Mutating a minibinder against dephospho-CoA kinase

The target is dephospho-CoA kinase.

Target sequence: MLKVGITGGIGSGKTTICKIFETLGVPVFYADTVAKEIMVNDAILIQGVKDTFGKESYLPGDILNNKHIAGIVFNDAGELAKLNGLVHPAVFRAFDNWVIQLPEKVPYILKEAALLFESGSYKMCDKNILVTAPLELKLDRVMKRDGVTADQVKARMDKQFTDEKKIQMADYLIKNNETDSLINQVMDLHQLFLNTKP

Starting binder sequence: SKFFPNATLEFYDKKTGEEVSIDISVIKNKEQLKEFLSALNMLFGSDDDDDFEFEEQVEEILSKVSEEFGDDDIFSN

In silico complex, binder last:
């Protein structure tokens, strides 16, 4: 079974691309969603977080107290390692259970993650897809939403060096623009992955 | 910190509207950077594809860490 990572910057439309793959019958593991869900649904993880960081880690109604946890783990590398030592095994349990439920002989799956490259999780995948969107489209959306000038947005975008590095690291690109067919790009990759051995 | 003497940032939690103080000087190598970003995304990442503020804050962290590490490729081990 081939494991294909998929990511894109916020606003790239990676969720739309994942839905197109799902329409073709491709299973998608939404890793970020699963990680957030298990923090409030995995009893082993919940108890470990409480034992390590205190009962204040959860608010009334079993809501995660992000501020409490973040104030501890992002100011002490040892505490961060403790959190990841609880979370990583829980994510692996969730992924293994998800794989067991898949149909037999699934040719490939997608693993969707926002920080696929930044977190290093791309190394667990056989191939990686980067979904891109035009700078002009992102710029227009930010200007209209925030009421800022093009010069103000361009100054912020000039500091986004990671897109070029991600393009170099990715095996395939999907260009989410108004001129290129998303369906054709997905279909081309779908046929390629059906014929790619792990 | 050896790498970030003035690297305390106020990180915006869009869910609660509160700022959380984080210290990126705790990041001393690429493996710690990956762990830091993974936890940051889990706690503060948006389910909404349009959360440009989170993306900008992650880019700020990456930019500062890249400056401290020099020409090293921060995405590879």
């Amino acid at each position: 079974m081939l494991k294909v990572g998929i990511t894109g910057g916020i606003g790239s439309g990676k969720t739309t691309i994942c839905k197109i793959f799902e329409t073709l019958g491709v299973p998608v593991f939404y890793a970020d969603t699963v990680a957030k869900e298990i923090m409030v649904n995995d009893a082993i993880l919940i108890q470990g977080v409480k034992d390590t960081f205190g009962k204040e880690s959860y608010l009334p109604g079993d809501i995660l107290n992000n501020k409490h946890i973040a104030g501890i783990v992002f100011n002490d590398a040892g505490e961060l390692a403790k959190l990841n030592g609880l979370v990583h095994p829980a994510v692996f349990r969730a992924f293994d259970n998800w794989v067991i439920q898949l149909p037999e002989k699934v040719p490939y799956i997608l693993k969707e993650a926002a920080l696929l490259f930044e977190s290093g999780s791309y190394k667990m995948c056989d191939k990686n897809i980067l979904v891109t969107a035009p700078l002009e489209l992102k710029l227009d959306r930010v200007m209209k939403r925030d009421g800022v000038t093009a010069d103000q947005v361009k100054a912020r975008m000039d500091k986004q060096f990671t897109d070029e590095k991600k393009i170099q690291m990715a095996d395939y690109l999907i260009k989410n623009n108004e001129t290129d067919s998303l369906i054709n790009q997905v279909m081309d990759l779908h046929q390629l992955f059906l014929n790619t051995k792990p | 910190s050896k790498f970030f003497p003035n690297a305390t940032l106020e990180f915006y939690d869009k869910k609660t509207g509160e700022e959380v103080s984080i210290d990126i000087s705790v990041i001393k190598n690429k493996e710690q950077l990956k762990e830091f970003l993974s936890a940051l995304n889990m706690l503060f990442g948006s389910d909404d594809d349009d959360d440009f503020e989170f993306e900008e804050q992650v880019e700020e962290i990456l930019s500062k860490v890249s400056e401290e590490f020099g020409d090293d490729d921060i995405f590879s081990n």

Every structure and every effect on binding described here is a computational prediction, not a measurement.

The first round makes the binder mutations Phe54Leu and Ile74Val. Phe54, in helix 2, has no lasting target contact, while Ile74, in helix 3, rests on the target's Phe161. The pair probably impairs binding, so the starting design remains the template, the best design so far. Neither new residue holds a contact, and the shortening of Ile74 may be responsible.

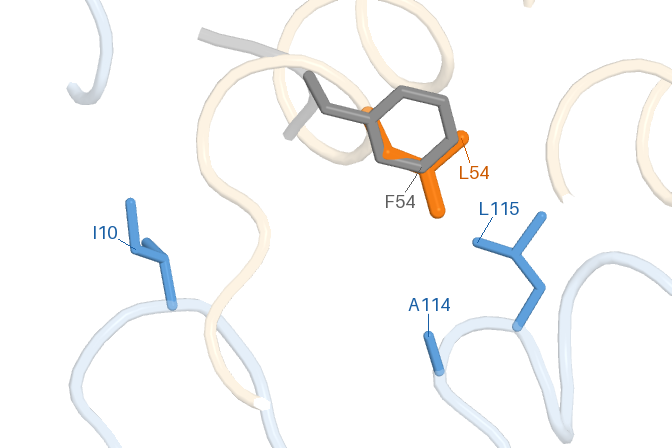
Phe54Leu near target Ile10, Ala114 and Leu115, with the old side chain gray, the new one orange and target residues blue. Throughout, dashed lines are the polar contacts of just the one model drawn; a bond that most other predictions lack is treated as absent in the text.

Round 2 combines Phe44Glu, Asp51Glu and Phe75Ile. Phe44, in helix 1, lies against the target's Asn66, Ala70 and Phe74, and loop residue Asp51 grazes its Ile10. Phe75, in helix 3, nestles among target Phe117, Glu118, Thr162, Lys165 and Met169. Set against the template, the variant is predicted to bind far worse. No reliable pose emerges. Putting a charge on a greasy surface and removing a well-packed ring could each be costly.

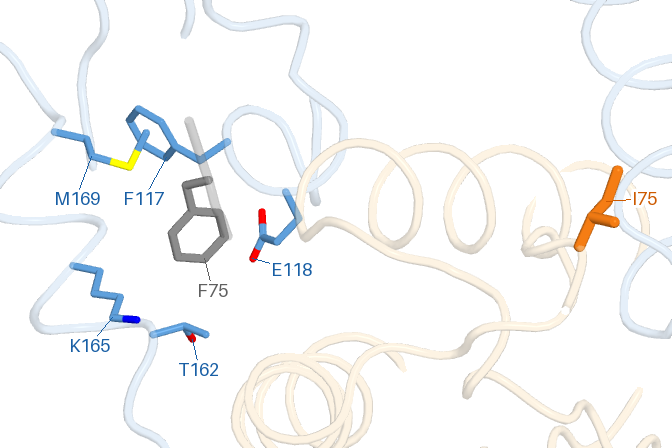
Phe75Ile, laid onto the template's pose, with target Phe117, Glu118, Thr162, Lys165 and Met169.

Round 3 changes the same two phenylalanines with Phe44Leu and Phe75Tyr. With these installed, the design is expected to be a roughly equivalent binder, and the template stays. Leu44 still covers the target's Ala70 and Phe74, while Tyr75 keeps most of its neighbors, trading target Thr162 for Phe161. Preserving hydrophobic character at one site and a ring at the other seems sufficient.

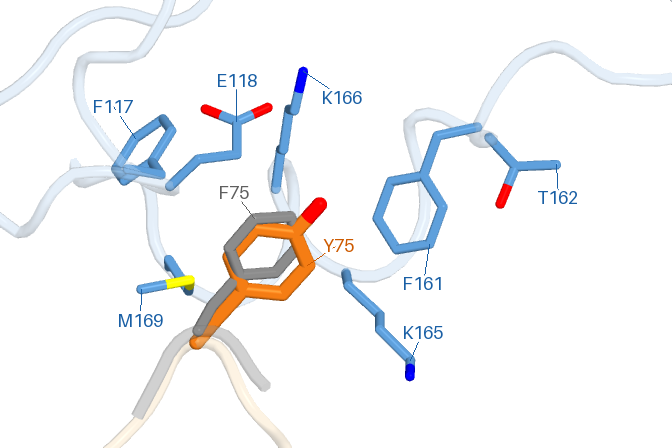
Phe75Tyr among target Phe117, Glu118, Phe161, Lys165 and Met169.

Round 4 introduces Glu35Gln in helix 1 and Leu62Ile in helix 2. Glu35 makes a backbone hydrogen bond with the target's Asn84, and Leu62 leans on its Phe161. The binder's predicted hold tightens, and this variant becomes the template. Gln35 retains the bond and settles against target Leu80 and Asn84, whereas Ile62 only brushes Glu118. A neutral amide may lie more easily than a carboxylate beside a leucine, although the two mutations are not tested apart.

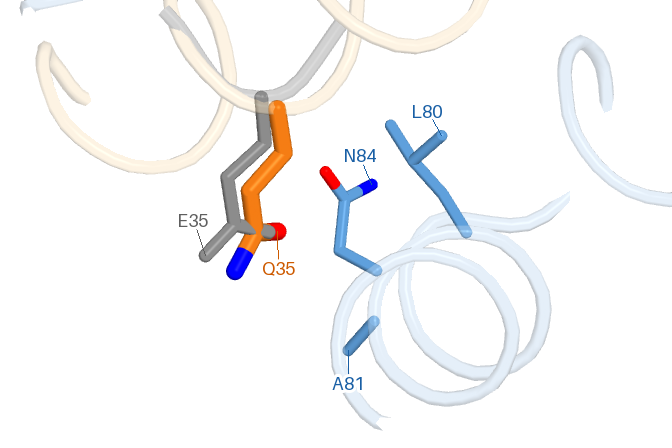
Glu35Gln beside target Leu80, Ala81 and Asn84.

Round 5 brings Val20Leu, Gln32Arg and Val58Ala. Val20, on strand 2, touches the target's Ala70. In the helices, Gln32 skims target Ala77 and Leu80, and Val58 skims Leu115. The combination probably impairs binding severely and is discarded. Leu20 meets target Lys67 instead, Arg32 rests on Ala77, and Ala58 loses touch. The backbone hydrogen bond between binder Asp23 and target Phe74 also disappears, suggesting that the larger residue at position 20 may displace the strand.

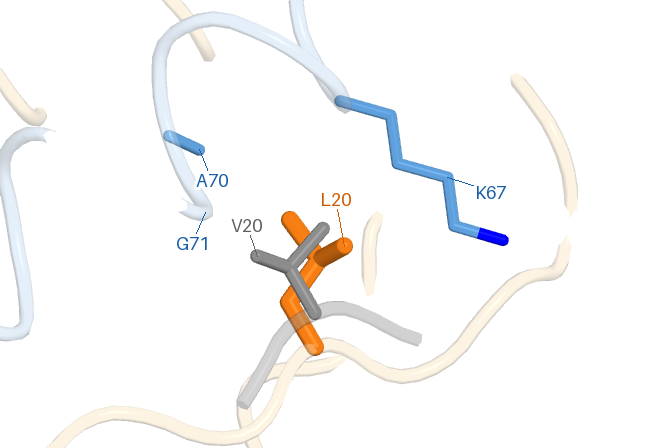
Val20Leu with target Lys67, Ala70 and Gly71.

Round 6 makes Thr16Ser, Asp49Glu and Glu55Tyr. Thr16 is in a loop away from the interface. Asp49, in another loop, forms a salt bridge with the target's Lys14 and hydrogen bonds with its Gly11 and Thr15. Glu55, in helix 2, touches target Gly9 and Ile10. Compared with the template, the variant shows superior computed binding and replaces it. Ser16 makes no contact. Glu49 gives up the Gly11 bond but keeps the others and packs along Lys14 and Thr15. Tyr55 spreads over target Ile10, Ala114 and Leu115, a nonpolar patch that plausibly suits a ring better than an acid. Either contact change could contribute.

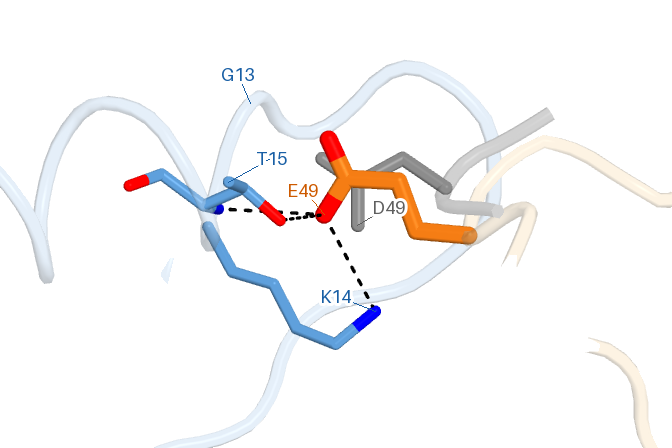
Asp49Glu beside target Gly13, Lys14 and Thr15.

Round 7 tests Ser38Lys, Leu43Glu and Ile62Val. In helix 1, Ser38 lightly touches the target's Asn84 and Ser119, and Leu43 fits against its Ile69, Ala70 and Phe74. Ile62 now lies on target Glu118. With these mutations, the design is predicted to be a much inferior binder and is rejected. The complex has no dependable pose. Leu43Glu is a likely culprit, since burying a carboxylate strips away its water without supplying a partner.

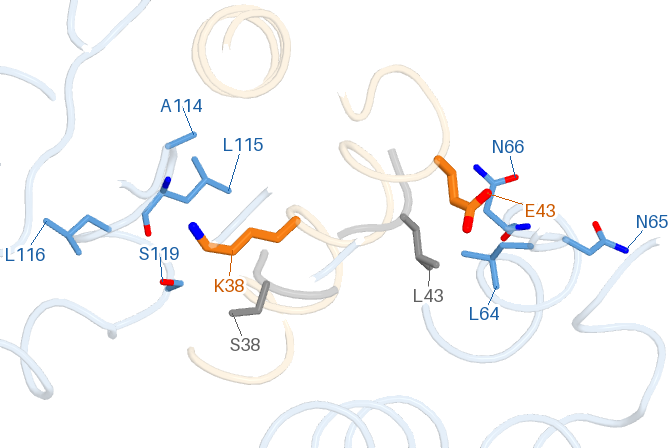
Leu43Glu and Ser38Lys, laid onto the template's pose, near target Asn66, Leu115 and Ser119.

Round 8 pairs Met42Trp with Phe44Lys. Met42, in helix 1, sits among the target's Ala35, Met39, Leu83 and Val87, while Phe44 covers its Asn66, Ala70 and Phe74. The modelled hold loosens sharply, and the template is kept. Trp42 reaches the same neighbors, but Lys44 finds no stable partner, and strand 2 loses its hydrogen bonds to target Phe74 and Asn75. Lost hydrophobic packing is a plausible cause, as is crowding by the tryptophan.

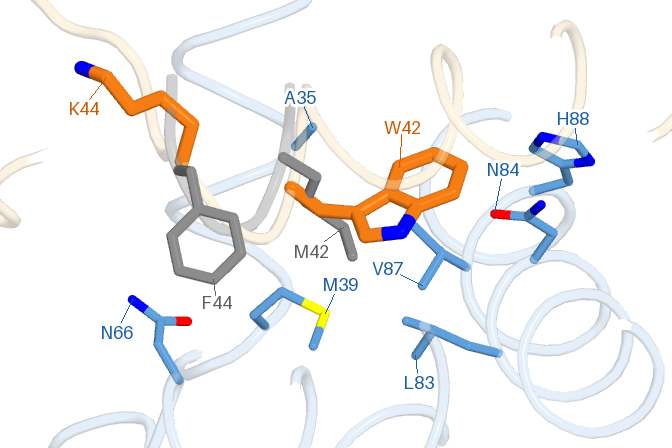
Met42Trp and Phe44Lys with target Ala35, Met39, Asn66, Leu83 and Val87.

Round 9 takes Phe44Leu, at that same site, together with Glu56Asp in helix 2, where Glu56 has no persistent contact. The pair probably makes little difference to binding and is not adopted. Leu44 again covers the target's Ala70 and Phe74, and Asp56 forms a salt bridge with its Arg156. Position 44 appears to need a nonpolar side chain, though not necessarily a ring. The salt bridge brings no evident net gain.

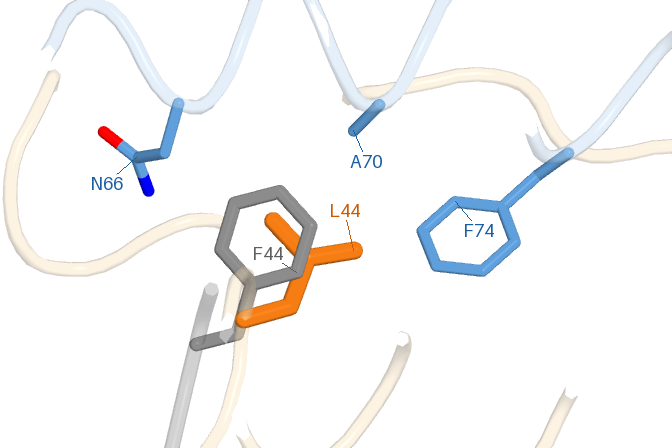
Phe44Leu against target Asn66, Ala70 and Phe74.

Round 10 makes Ile22Leu and Val26Leu. Ile22, on strand 2, contacts the target's Phe74, and Val26, in the following loop, contacts its Asn75. Set beside the template, the variant is nearly indistinguishable in predicted binding, so the template stands. Leu22 keeps its partner, and Leu26 extends across target Phe74 through Ala77. Binder Asp23 loses its backbone bond with target Asn75, however, which may offset the wider contact.

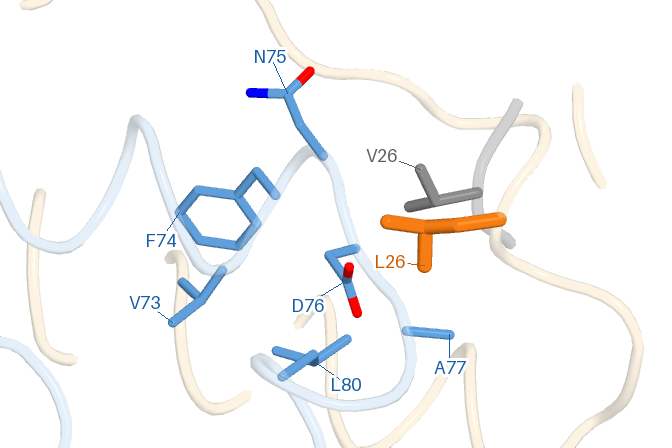
Val26Leu near target Phe74, Asn75, Asp76 and Ala77.

Round 11 combines Glu19Arg and Glu59Phe. Glu19, on strand 2, grazes the target's Lys67. Glu59, in helix 2, hydrogen bonds to target Thr162 but lies near the like-charged Glu118. With both mutations in place, the design is expected to be an inferior binder and is dropped. Phe59 lies against target Glu118, Gln160 and Phe161, but cannot make the hydrogen bond. Arg19 brings a positive charge near Lys67. Either drawback might outweigh the added packing.

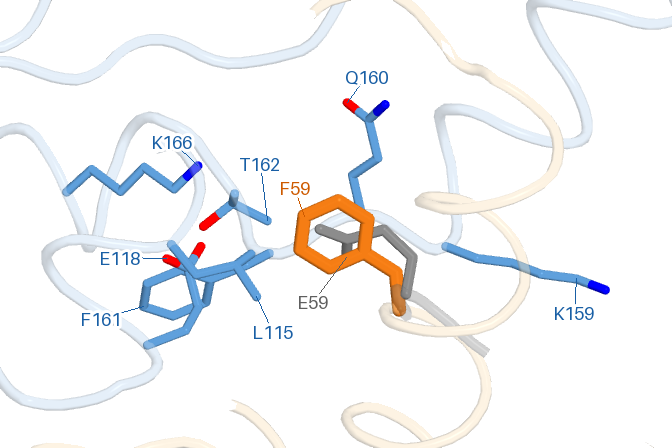
Glu59Phe among target Glu118, Gln160, Phe161 and Thr162.

Round 12 introduces Glu19Lys, Met42Ile and Phe52Asn. Glu19 is again the residue near the target's Lys67, Met42 occupies the pocket of its Ala35, Met39, Leu83 and Val87, and Phe52, in helix 2, rests on its Ile10. The predicted hold loosens, and the template is retained. Lys19 makes no contact, Ile42 reaches only target Met39 and Val87, and Asn52 merely brushes Arg145. Thinner nonpolar packing at both sites is a reasonable explanation.

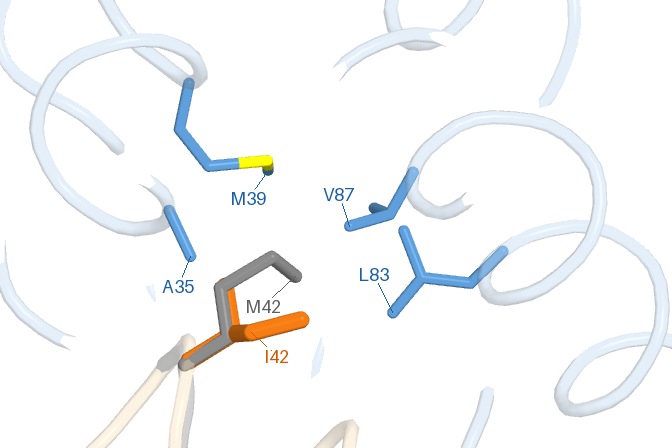
Met42Ile with target Ala35, Met39, Leu83 and Val87.

Round 13 tests Leu43Arg and Tyr55Phe. Leu43 adjoins the target's Ile69, Ala70 and Phe74, and Tyr55 covers its Ile10, Ala114 and Leu115. The pair probably impairs binding greatly and is set aside. No trustworthy pose is obtained. Tyr55Phe removes only a hydroxyl, so suspicion falls on the arginine. Taken with round 7, this suggests that position 43 accepts neither sign of charge.

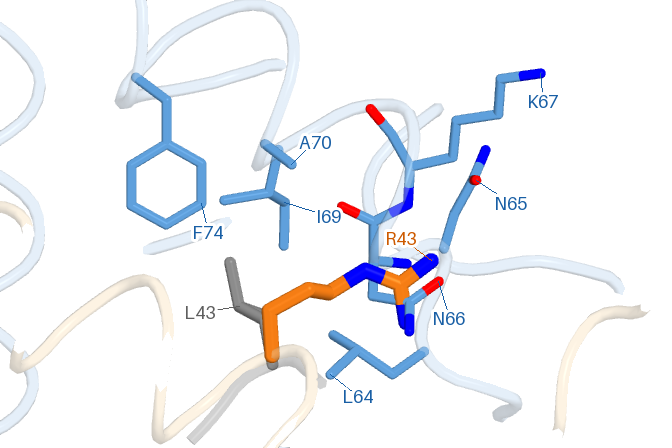
Leu43Arg, laid onto the template's pose, near target Asn66, Ile69, Ala70 and Phe74.

Round 14 makes Val20Trp, Phe36Trp and Gly45Trp. Val20 touches the target's Lys67 and Ala70, and Phe36, in helix 1, touches its Phe74 and Leu80. Gly45, just beyond that helix, makes a backbone hydrogen bond with target Lys36. Against the template, the variant's computed binding is far inferior, and it is rejected. Trp20 and Trp36 keep the old neighbors, Trp36 adds a hydrogen bond to the Phe74 backbone, and Trp45 lies on target Asp32 and Lys36. Yet binder Ser21 and Asp23 lose backbone bonds to target Asn75 and Phe74, respectively. As in round 5, extra bulk may push strand 2 out of place.

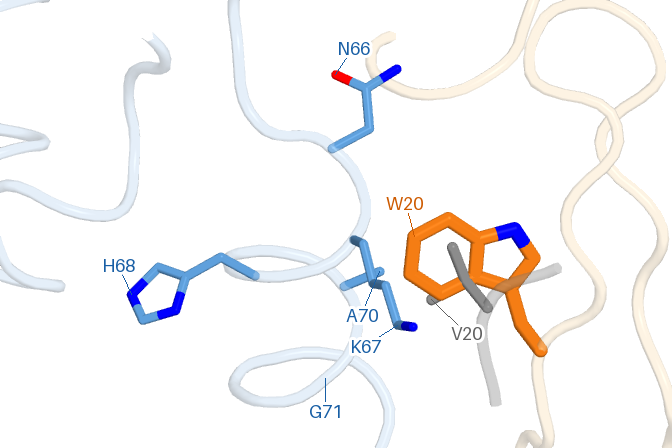
Val20Trp beside target Lys67, Ala70 and Gly71.

Round 15 pairs Asp23Thr with Ser38Ala. Asp23, on strand 2, makes backbone bonds with the target's Phe74 and Asn75, while Ser38 skims its Asn84 and Ser119. With these installed, the design is predicted to be about as good a binder, and the template stays. Thr23 preserves the bonds and adds another to Asn75, and Ala38 remains in slight contact. Position 23 seems to work mainly through its backbone.

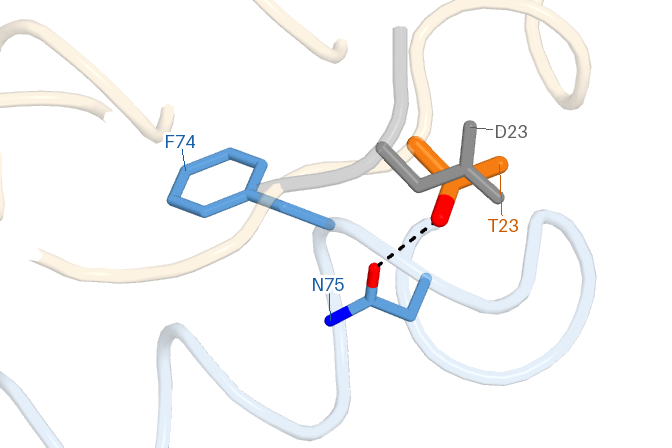
Asp23Thr with target Phe74 and Asn75.

Round 16 brings Asp13Tyr and Tyr55Gly. Asp13, on strand 1, has no regular partner, whereas Tyr55 spans the target's Ile10, Ala114 and Leu115. The hold is predicted to loosen, so neither mutation is kept. Tyr13 only grazes target Asn66, and Gly55 scarcely reaches Ile10. Glycine uncovers the nonpolar patch and tends to destabilize helices, and either effect could explain the decline.

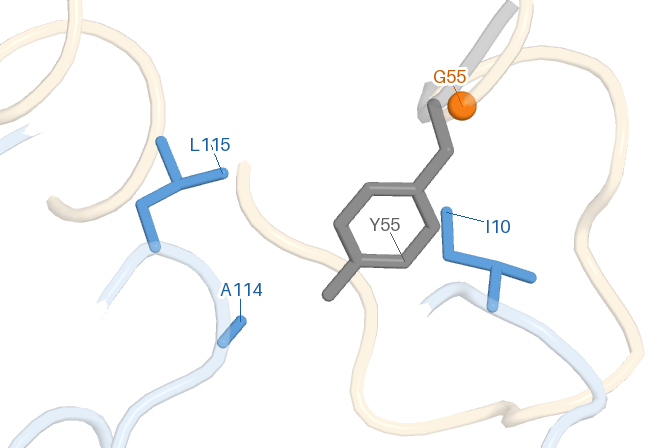
Tyr55Gly near target Ile10, Ala114 and Leu115.

Round 17 makes Asn41Gln and Gly45Ala. Asn41, in helix 1, hydrogen bonds to the target's Asp32 and touches its Leu115, and Gly45 bonds through its backbone to target Lys36. The pair probably leaves binding about the same and is not carried forward. Gln41 and Ala45 preserve these interactions, so there appears to be room for a slightly longer amide and an added methyl group.

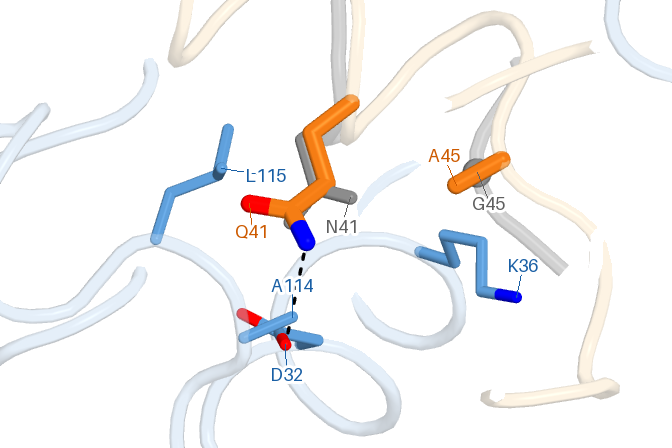
Asn41Gln and Gly45Ala with target Asp32, Lys36, Ala114 and Leu115.

The best design is therefore the template from round 6, carrying Thr16Ser, Glu35Gln, Asp49Glu, Glu55Tyr and Leu62Ile. It is predicted to bind better than the starting design, with a confidently modelled interface.

Final binder sequence: SKFFPNATLEFYDKKSGEEVSIDISVIKNKEQLKQFLSALNMLFGSDDEDDFEFYEQVEEIISKVSEEFGDDDIFSN

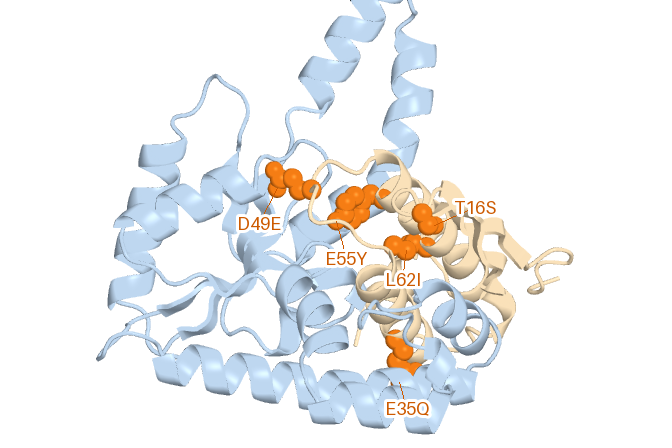
The final complex, with the target pale blue, the binder pale orange and side chains that differ from the start as orange spheres.

For this target, the predictions favor a hydrophobic face on binder helix 1. Phe36, Ala39, Leu40, Leu43 and Phe44 surround the target's Phe74, with leucine also acceptable at position 44, while Met42 reaches into the pocket at target Met39 and Val87. They also favor a compact valine at binder position 20, with strand 2 bonded to target Phe74 and Asn75. Aromatic rings suit binder position 55, over target Ile10, Ala114 and Leu115, and position 75, beside target Phe117 and Met169. The preferred polar residues are a neutral glutamine at binder position 35, an amide at 41 facing target Asp32, and glutamates at 49 and 59 facing target Lys14 and Thr162.

These preferences are inferred from mutations made in groups. With that caution, the predictions argue against charge at binder positions 43 and 44, positive charge at 19, extra bulk at 20, and trimming the side chains at 42, 52 and 55. Added contacts appear to be worth little when they come at the expense of the strand's backbone hydrogen bonds.